# Mutational analysis of a minibinder against Rpo11

The target is DNA-directed RNA polymerase subunit Rpo11 from Methanocorpusculaceae.

Target sequence: MYKGMKLKIIELEKDKIRVTLEGEGHTIVNALVDEILADPEVDVAKYVIKYQFSDPEVFITMKPGSTKEPLTVMREAAQHMIDRCDALLSCLKN

Starting binder sequence: PSEIEIAIAALEESVKEASEALAVETEAIEKGASIGKIFKALFEFIKKLPTLMKNRNYLIKLKN

Co-folded model of the target and the binder:
């Protein structure tokens, strides 16, 4: 059970998103951010604490000319992590 | 059951849970739900990541 993490949308545009995350789980979010960065259409993906005691922020931008929205990239990155696990299971499912 | 069979079952369960959480986000995006609802669904997936990654890494280690 999570400990009351909260999400706030700071910035939402066609080619960028910025959200804050209150609470624990910073390391977990970095794993997803790293997977997002693997997408060649992503320009910037980072997990940032702007100043002492601020809530951390996730900031994602798309490369110029991309038609993918940041939320789509986030979902695809999550799916890619799952797909890698499924591929491993398929190889071993006896 | 062998240690590999236990690890496979654990990864299967964590993949199922993570996939179900992600399906909620995918549906919310496709329906044009509020950004708050979309990120809440994404947060449910993020909560499954530590177990998913631990189970995956352990199974890879057993295979190597």
């Amino acid at each position: 059970m999570y400990k009351g993490m909260k999400l706030k949308i700071i910035e939402l545009e066609k080619d960028k998103i910025r959200v804050t995350l209150e609470g624990e789980g910073h390391t977990i979010v970095n794993a997803l951010v790293d997977e997002i960065l693997a997408d060649p259409e992503v320009d910037v993906a980072k997990y940032v604490i702007k100043y002492q005691f601020s809530d951390p922020e996730v900031f994602i931008t798309m490369k110029p000319g991309s038609t993918k929205e940041p939320l789509t990239v986030m979902r695809e990155a999550a799916q890619h992590m799952i797909d890698r696990c499924d591929a491993l299971l398929s190889c071993l499912k006896n | 059951p062998s240690e590999i069979e236990i690890a496979i079952a654990a990864l299967e369960e964590s993949v199922k849970e993570a996939s179900e959480a992600l399906a909620v986000e995918t549906e919310a995006i496709e329906k044009g739900a509020s950004i708050g609802k979309i990120f809440k669904a994404l947060f449910e997936f993020i909560k499954k990541l530590p177990t998913l990654m631990k189970n995956r890494n352990y199974l890879i280690k057993l295979k190597n």

All structures and outcomes here are computed predictions, not measurements, and real binding may differ.

## Mutant 1: L42I+F43Y+I60P

Relative to the starting binder, L42I+F43Y+I60P is expected to reduce affinity sharply. Originally, in the binder's second helix, L42 contacts target M74, F43 meets target Y2, M5 and L7, and I60 rests on target L88. The mutant cannot be placed reliably on the target. A helix-breaking proline is a plausible cause, although it is not tested alone. The starting sequence remains the working design.

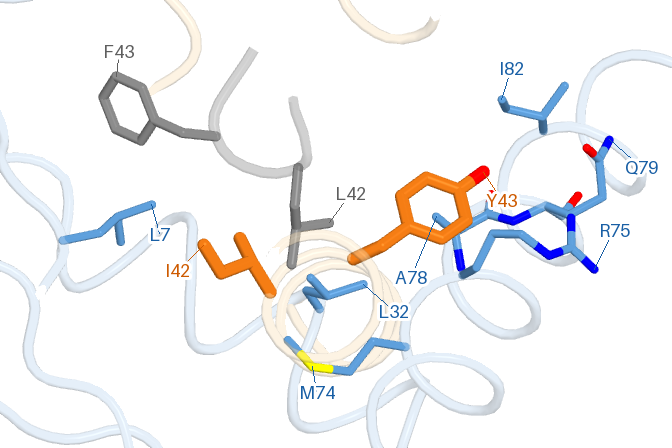
F43Y and L42I are overlaid on the earlier pose near target L7, L32 and M74, with old side chains gray, new ones orange and target residues blue. These views use one predicted model apiece and draw its polar contacts as dashes; the text goes by what most predictions agree on, which may be fewer bonds.

## Mutant 2: F39E

Predicted affinity rises with F39E. In helix 2, F39 sits among the hydrophobic target residues L7, I9, I17, V19, L71 and M74. E39 instead lies along the target strand from L7 to I9, forming a salt bridge with K8 and a hydrogen bond to the I9 backbone. Binder I29 and L42 also gain contacts with target R75 and L7, respectively. The strand's available backbone and nearby positive charge appear to suit glutamate, and F39E enters the working design.

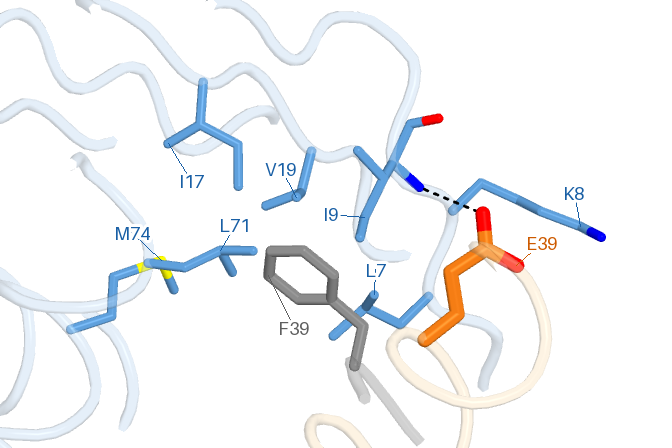
F39E is shown with target L7, K8, I9, I17, V19, L71 and M74.

## Mutant 3: E39F+F45M+R56W

E39F+F45M+R56W underperforms the working design in silico. Restoring F39 trades the polar bonds to target K8 and I9 for hydrophobic contacts. M45 keeps the contact with target A78, while W56 removes a positive charge beside target R84 and reaches target L88. Given mutant 2, the reversion at position 39 is the likeliest cause. None of these mutations is kept.

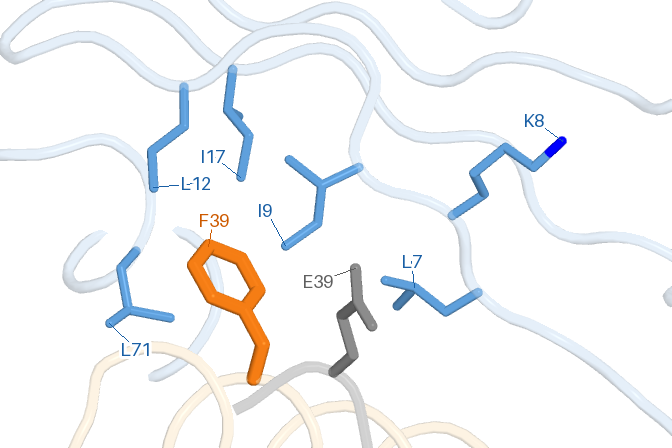
E39F is shown with target L7, K8, I9, L12, I17 and L71.

## Mutant 4: L49E+L52Q

Predicted binding is much weaker with L49E+L52Q. In helix 2 of the working design, L49 touches target I28 and M81, and L52 touches target C85. The mutant has no dependable modelled complex. Burying polar groups against this nonpolar surface is probably costly, but the two effects cannot be separated. Both leucines stay.

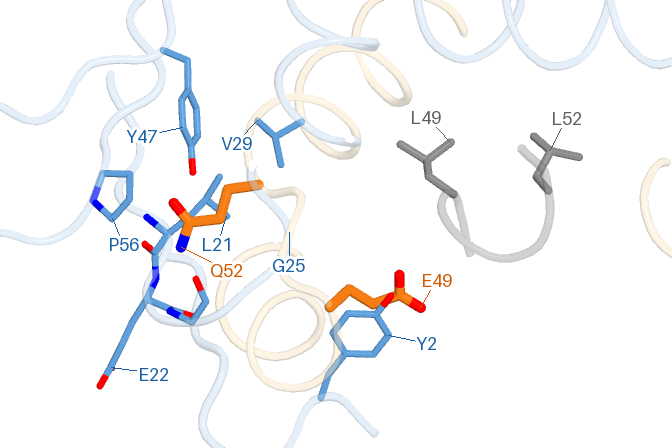
L49E and L52Q are overlaid on the earlier pose, with target Y2, L21, E22 and V29 among the residues drawn.

## Mutant 5: E25F+R56F

E25F+R56F is expected to enhance affinity substantially. In helix 1, E25 only grazes target R75, whereas F25 lies against target L71, M74 and R75. In helix 2, F56 keeps the contact with target C85, adds target L88 and removes the like-charge pairing with target R84. Broader nonpolar coverage of this target helix may explain the gain, which comes even though binder E39 loses its salt bridge. Both mutations are carried forward, their separate contributions unknown.

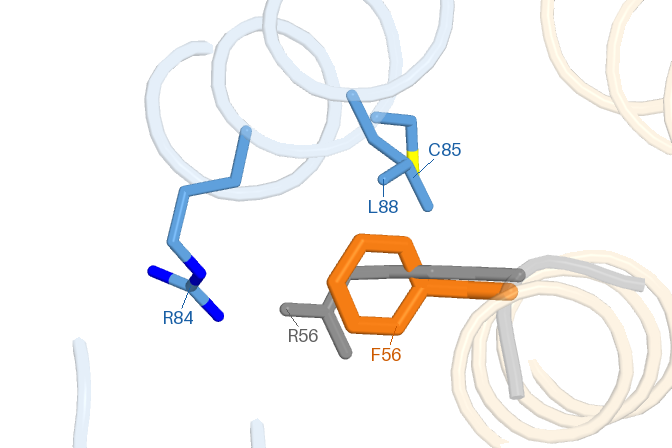
R56F is shown with target R84, C85 and L88.

## Mutant 6: F56D

F56D leaves predicted affinity about the same. D56 still touches target C85 but no longer reaches target L88. An aromatic ring is thus apparently dispensable here, suggesting that mutant 5 owes more to F25 or to removing the arginine. The working design keeps F56.

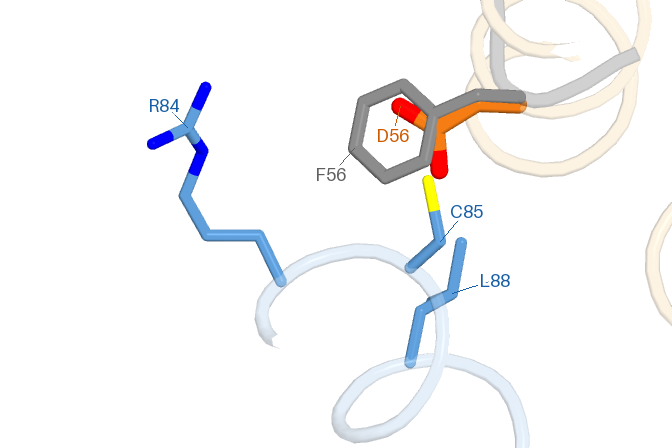
F56D is shown beside target R84, C85 and L88.

## Mutant 7: L11F+K63L

L11F+K63L performs on a par with the working design in silico. In helix 1, F11 adds target L88 to the leucine's contacts with target C85 and L89. Near the end of helix 2, L63 meets target L92, as the lysine does. Contacts elsewhere are both gained and lost, and neither mutation is adopted.

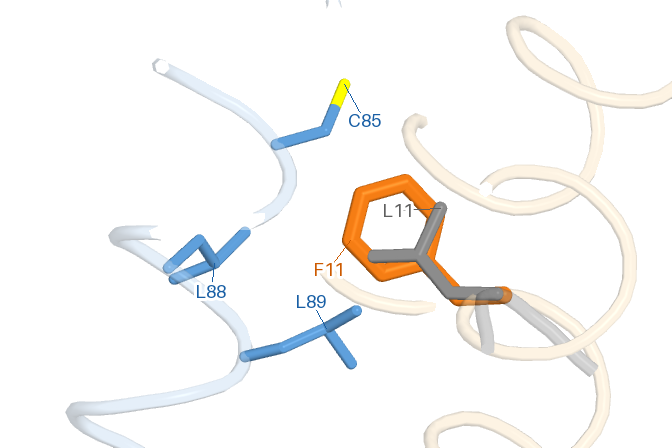
L11F is shown with target C85, L88 and L89.

## Mutant 8: T26W+E39D

Predicted affinity falls steeply with T26W+E39D. W26 in helix 1 touches target R75, as T26 does, and D39 preserves both the contacts with target L7, K8 and I9 and the backbone hydrogen bond. The contacts therefore do not explain the loss. Tryptophan's bulk or aspartate's shorter reach could strain the fit. The pair is discarded.

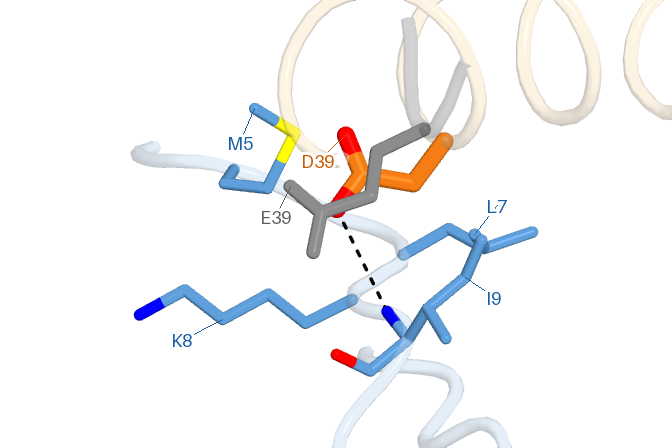
E39D is shown with target M5, L7, K8 and I9.

## Mutant 9: L22Y+E39Y+P50F

In silico, L22Y+E39Y+P50F underperforms by a wide margin. Before mutation, L22 in helix 1 contacts target A78, Q79 and I82, E39 hydrogen-bonds to target I9, and P50 in helix 2 meets target I28. No convincing arrangement emerges for the mutant. The large rings may crowd the interface, and the favorable glutamate is also gone. The working design is unchanged.

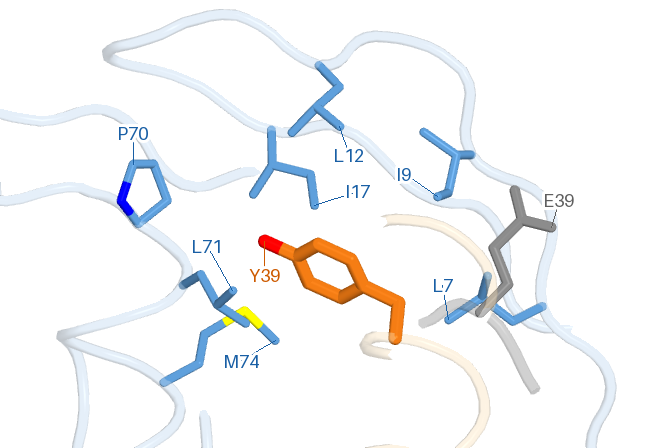
E39Y is shown with target L7, I9, L12, I17, L71 and M74.

## Mutant 10: L11M

Predicted binding is essentially unchanged by L11M. Methionine touches target C85 and L89 just as leucine does, consistent with an exchange between nonpolar side chains of similar size. L11 is retained.

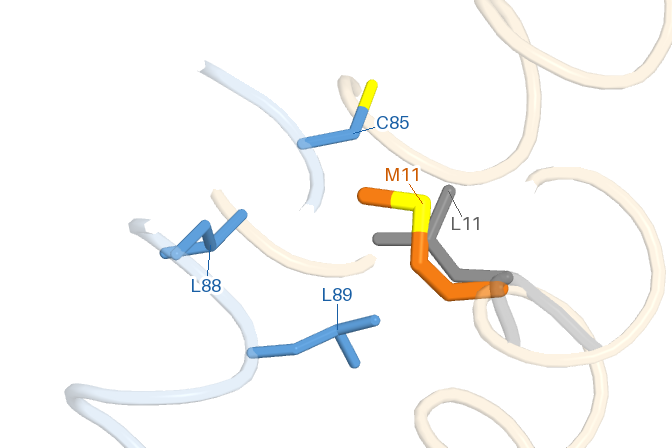
L11M is shown beside target C85, L88 and L89.

## Mutant 11: L11I+E39F+K47R

L11I+E39F+K47R is expected to reduce affinity greatly. I11 keeps target L89 but loses target C85. F39 returns to the target's hydrophobic cluster around I17 and V19, giving up the hydrogen bond to target I9. In helix 2, R47 contacts target Y2, whereas K47 only skims target E24. Losing E39 probably contributes, although the other mutations may add to the cost. All three are dropped.

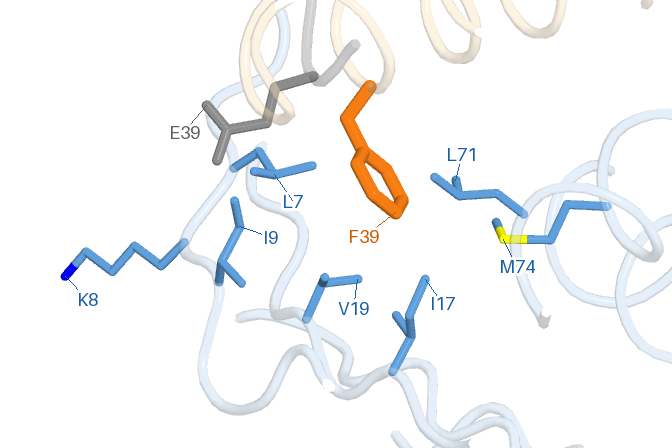
E39F is shown with target L7, K8, I9, I17, V19, L71 and M74.

## Mutant 12: F43I+F45Q

With F43I+F45Q, predicted affinity holds steady. I43 keeps the contacts with target K6 and L7 and exchanges target E24 for M5. Q45 touches target A78, like the phenylalanine it replaces. Neither of these helix 2 positions seems to need a ring, but the pair is not carried forward.

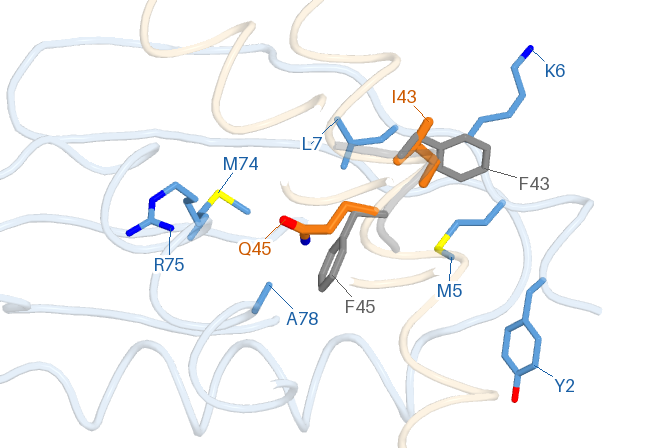
F43I and F45Q are shown with target residues including M5, K6, L7 and A78.

## Mutant 13: L22H

L22H roughly matches the working design in silico. Histidine preserves the contacts with target A78, Q79 and I82 and adds a hydrogen bond to the backbone of target R75. The cost of burying a polar ring, or the lost contact between binder F25 and target L71, may offset that bond. L22 stays.

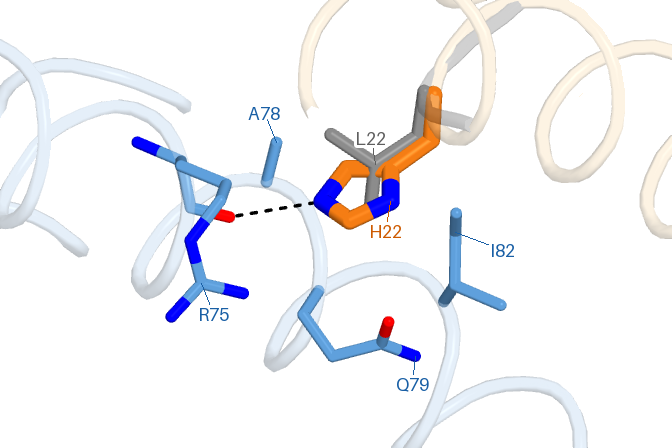
L22H is shown with target R75, A78, Q79 and I82.

## Mutant 14: F43L+F45T+K63I

Predicted binding is stronger with F43L+F45T+K63I. L43 settles against target M5 and L7, whereas F43 meets target K6, L7 and E24. The smaller T45 only brushes target A78, and I63 replaces lysine with a fully nonpolar partner for target L92. Binder L22 and L52 gain contacts with target R75 and I82, respectively, while others are lost. Related changes in mutants 7 and 12 are neutral, so the source of the gain is unclear. All three mutations join the working design.

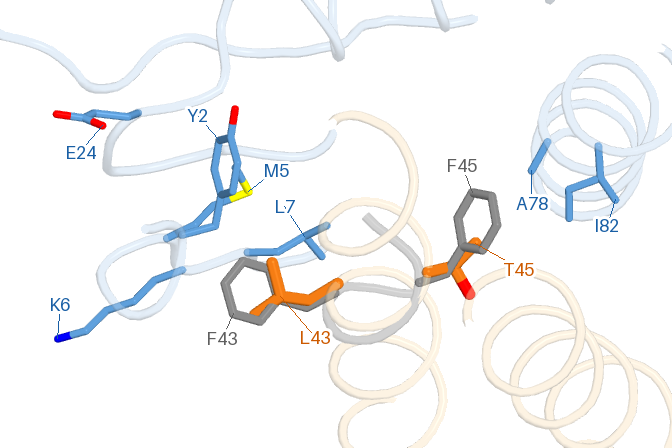
F43L and F45T are shown with target Y2, M5, K6, L7, E24, A78 and I82.

## Mutant 15: P50S

P50S has no appreciable effect on predicted affinity. Proline touches target Y2 and I28, and serine keeps only I28, while neighboring binder L49 gains target A78 and M81. Removing proline from within helix 2 thus brings no evident net benefit, and P50 is retained.

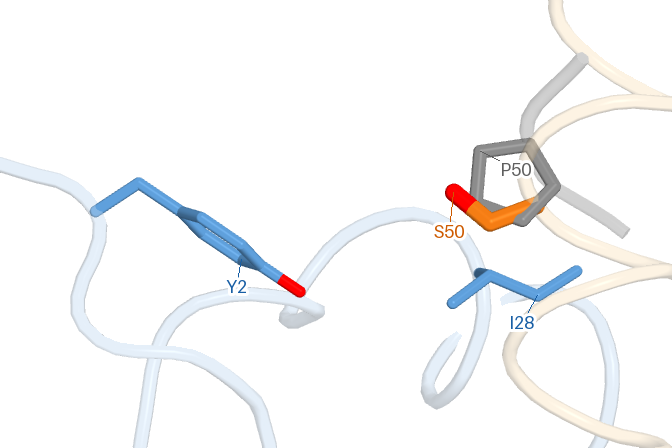
P50S is shown with target Y2 and I28.

## Mutant 16: I29L+P50K+F56R

I29L+P50K+F56R is expected to bind about as well as the working design. L29 preserves the helix 1 contact with target L71. K50 gives up target Y2, keeps target I28 and forms a salt bridge with target E24. R56 retains target C85 but loses target L88. Gains and losses may cancel, and none of the mutations is adopted.

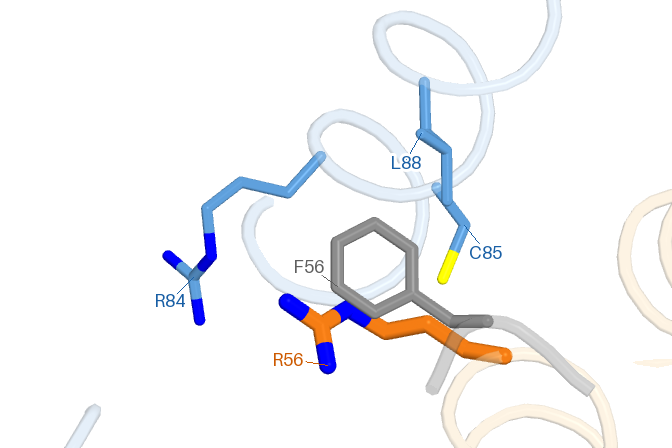
F56R is shown with target R84, C85 and L88.

## Mutant 17: S19L

Predicted affinity stays level with S19L. In helix 1, S19 scarcely reaches target I82, whereas leucine makes fuller contact. Binder A18, L22 and L52 already touch that residue, perhaps leaving little to gain. The working design keeps S19.

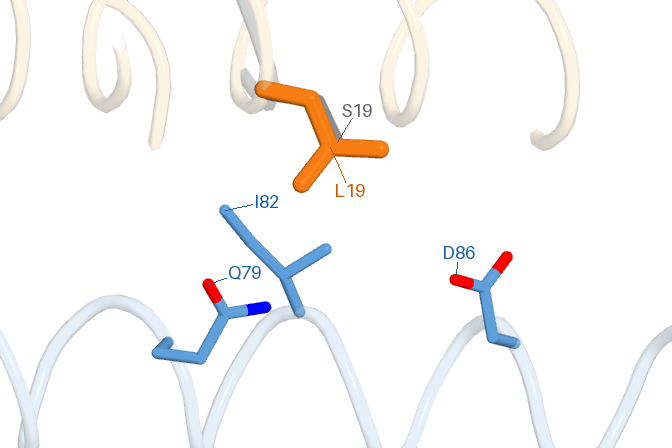
S19L is shown with target Q79, I82 and D86.

## Final design and target preferences

The best design is mutant 14, which carries E25F+F39E+F43L+F45T+R56F+K63I relative to the start. Its predicted binding is much stronger than that of the starting binder, and its interface is modelled with confidence.

Final binder sequence: PSEIEIAIAALEESVKEASEALAVFTEAIEKGASIGKIEKALLETIKKLPTLMKNFNYLIKLIN

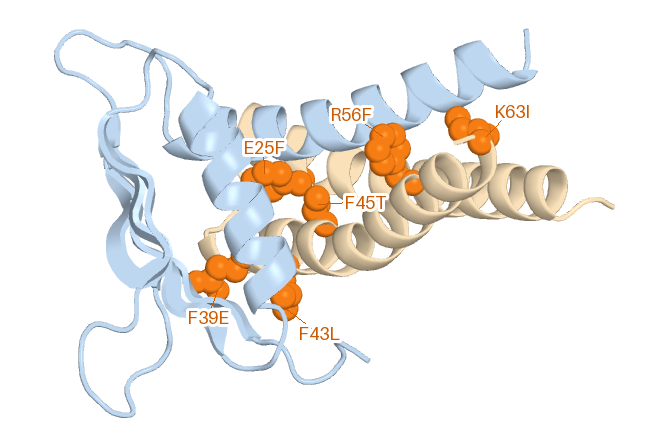
The final complex is shown with the target pale blue, the binder pale orange and side chains that differ from the start as orange spheres.

The predictions favor a largely nonpolar binder face along the target helix from L71 to L92. Binder F25 covers target L71 and R75, binder L22 meets target A78 and I82, and binder L11 and L52 flank target C85. Binder F56, L59, I60 and I63 cover target L88 and L92, while binder L43 and L49 extend the nonpolar face to target L7 and I28, respectively.

The clearest single preference is for glutamate at binder position 39, where it can pair with target K8 and hydrogen-bond to the backbone of target I9. Other binder positions are more permissive: 11 accepts methionine or phenylalanine, 22 accepts histidine, 43 and 45 accept smaller side chains, and 50 and 56 accept polar ones.

The predictions argue against replacing E39. On the evidence of combined mutations only, they also disfavor polar residues at binder positions 49 and 52, proline at 60, and large aromatic rings at 22, 26 and 50.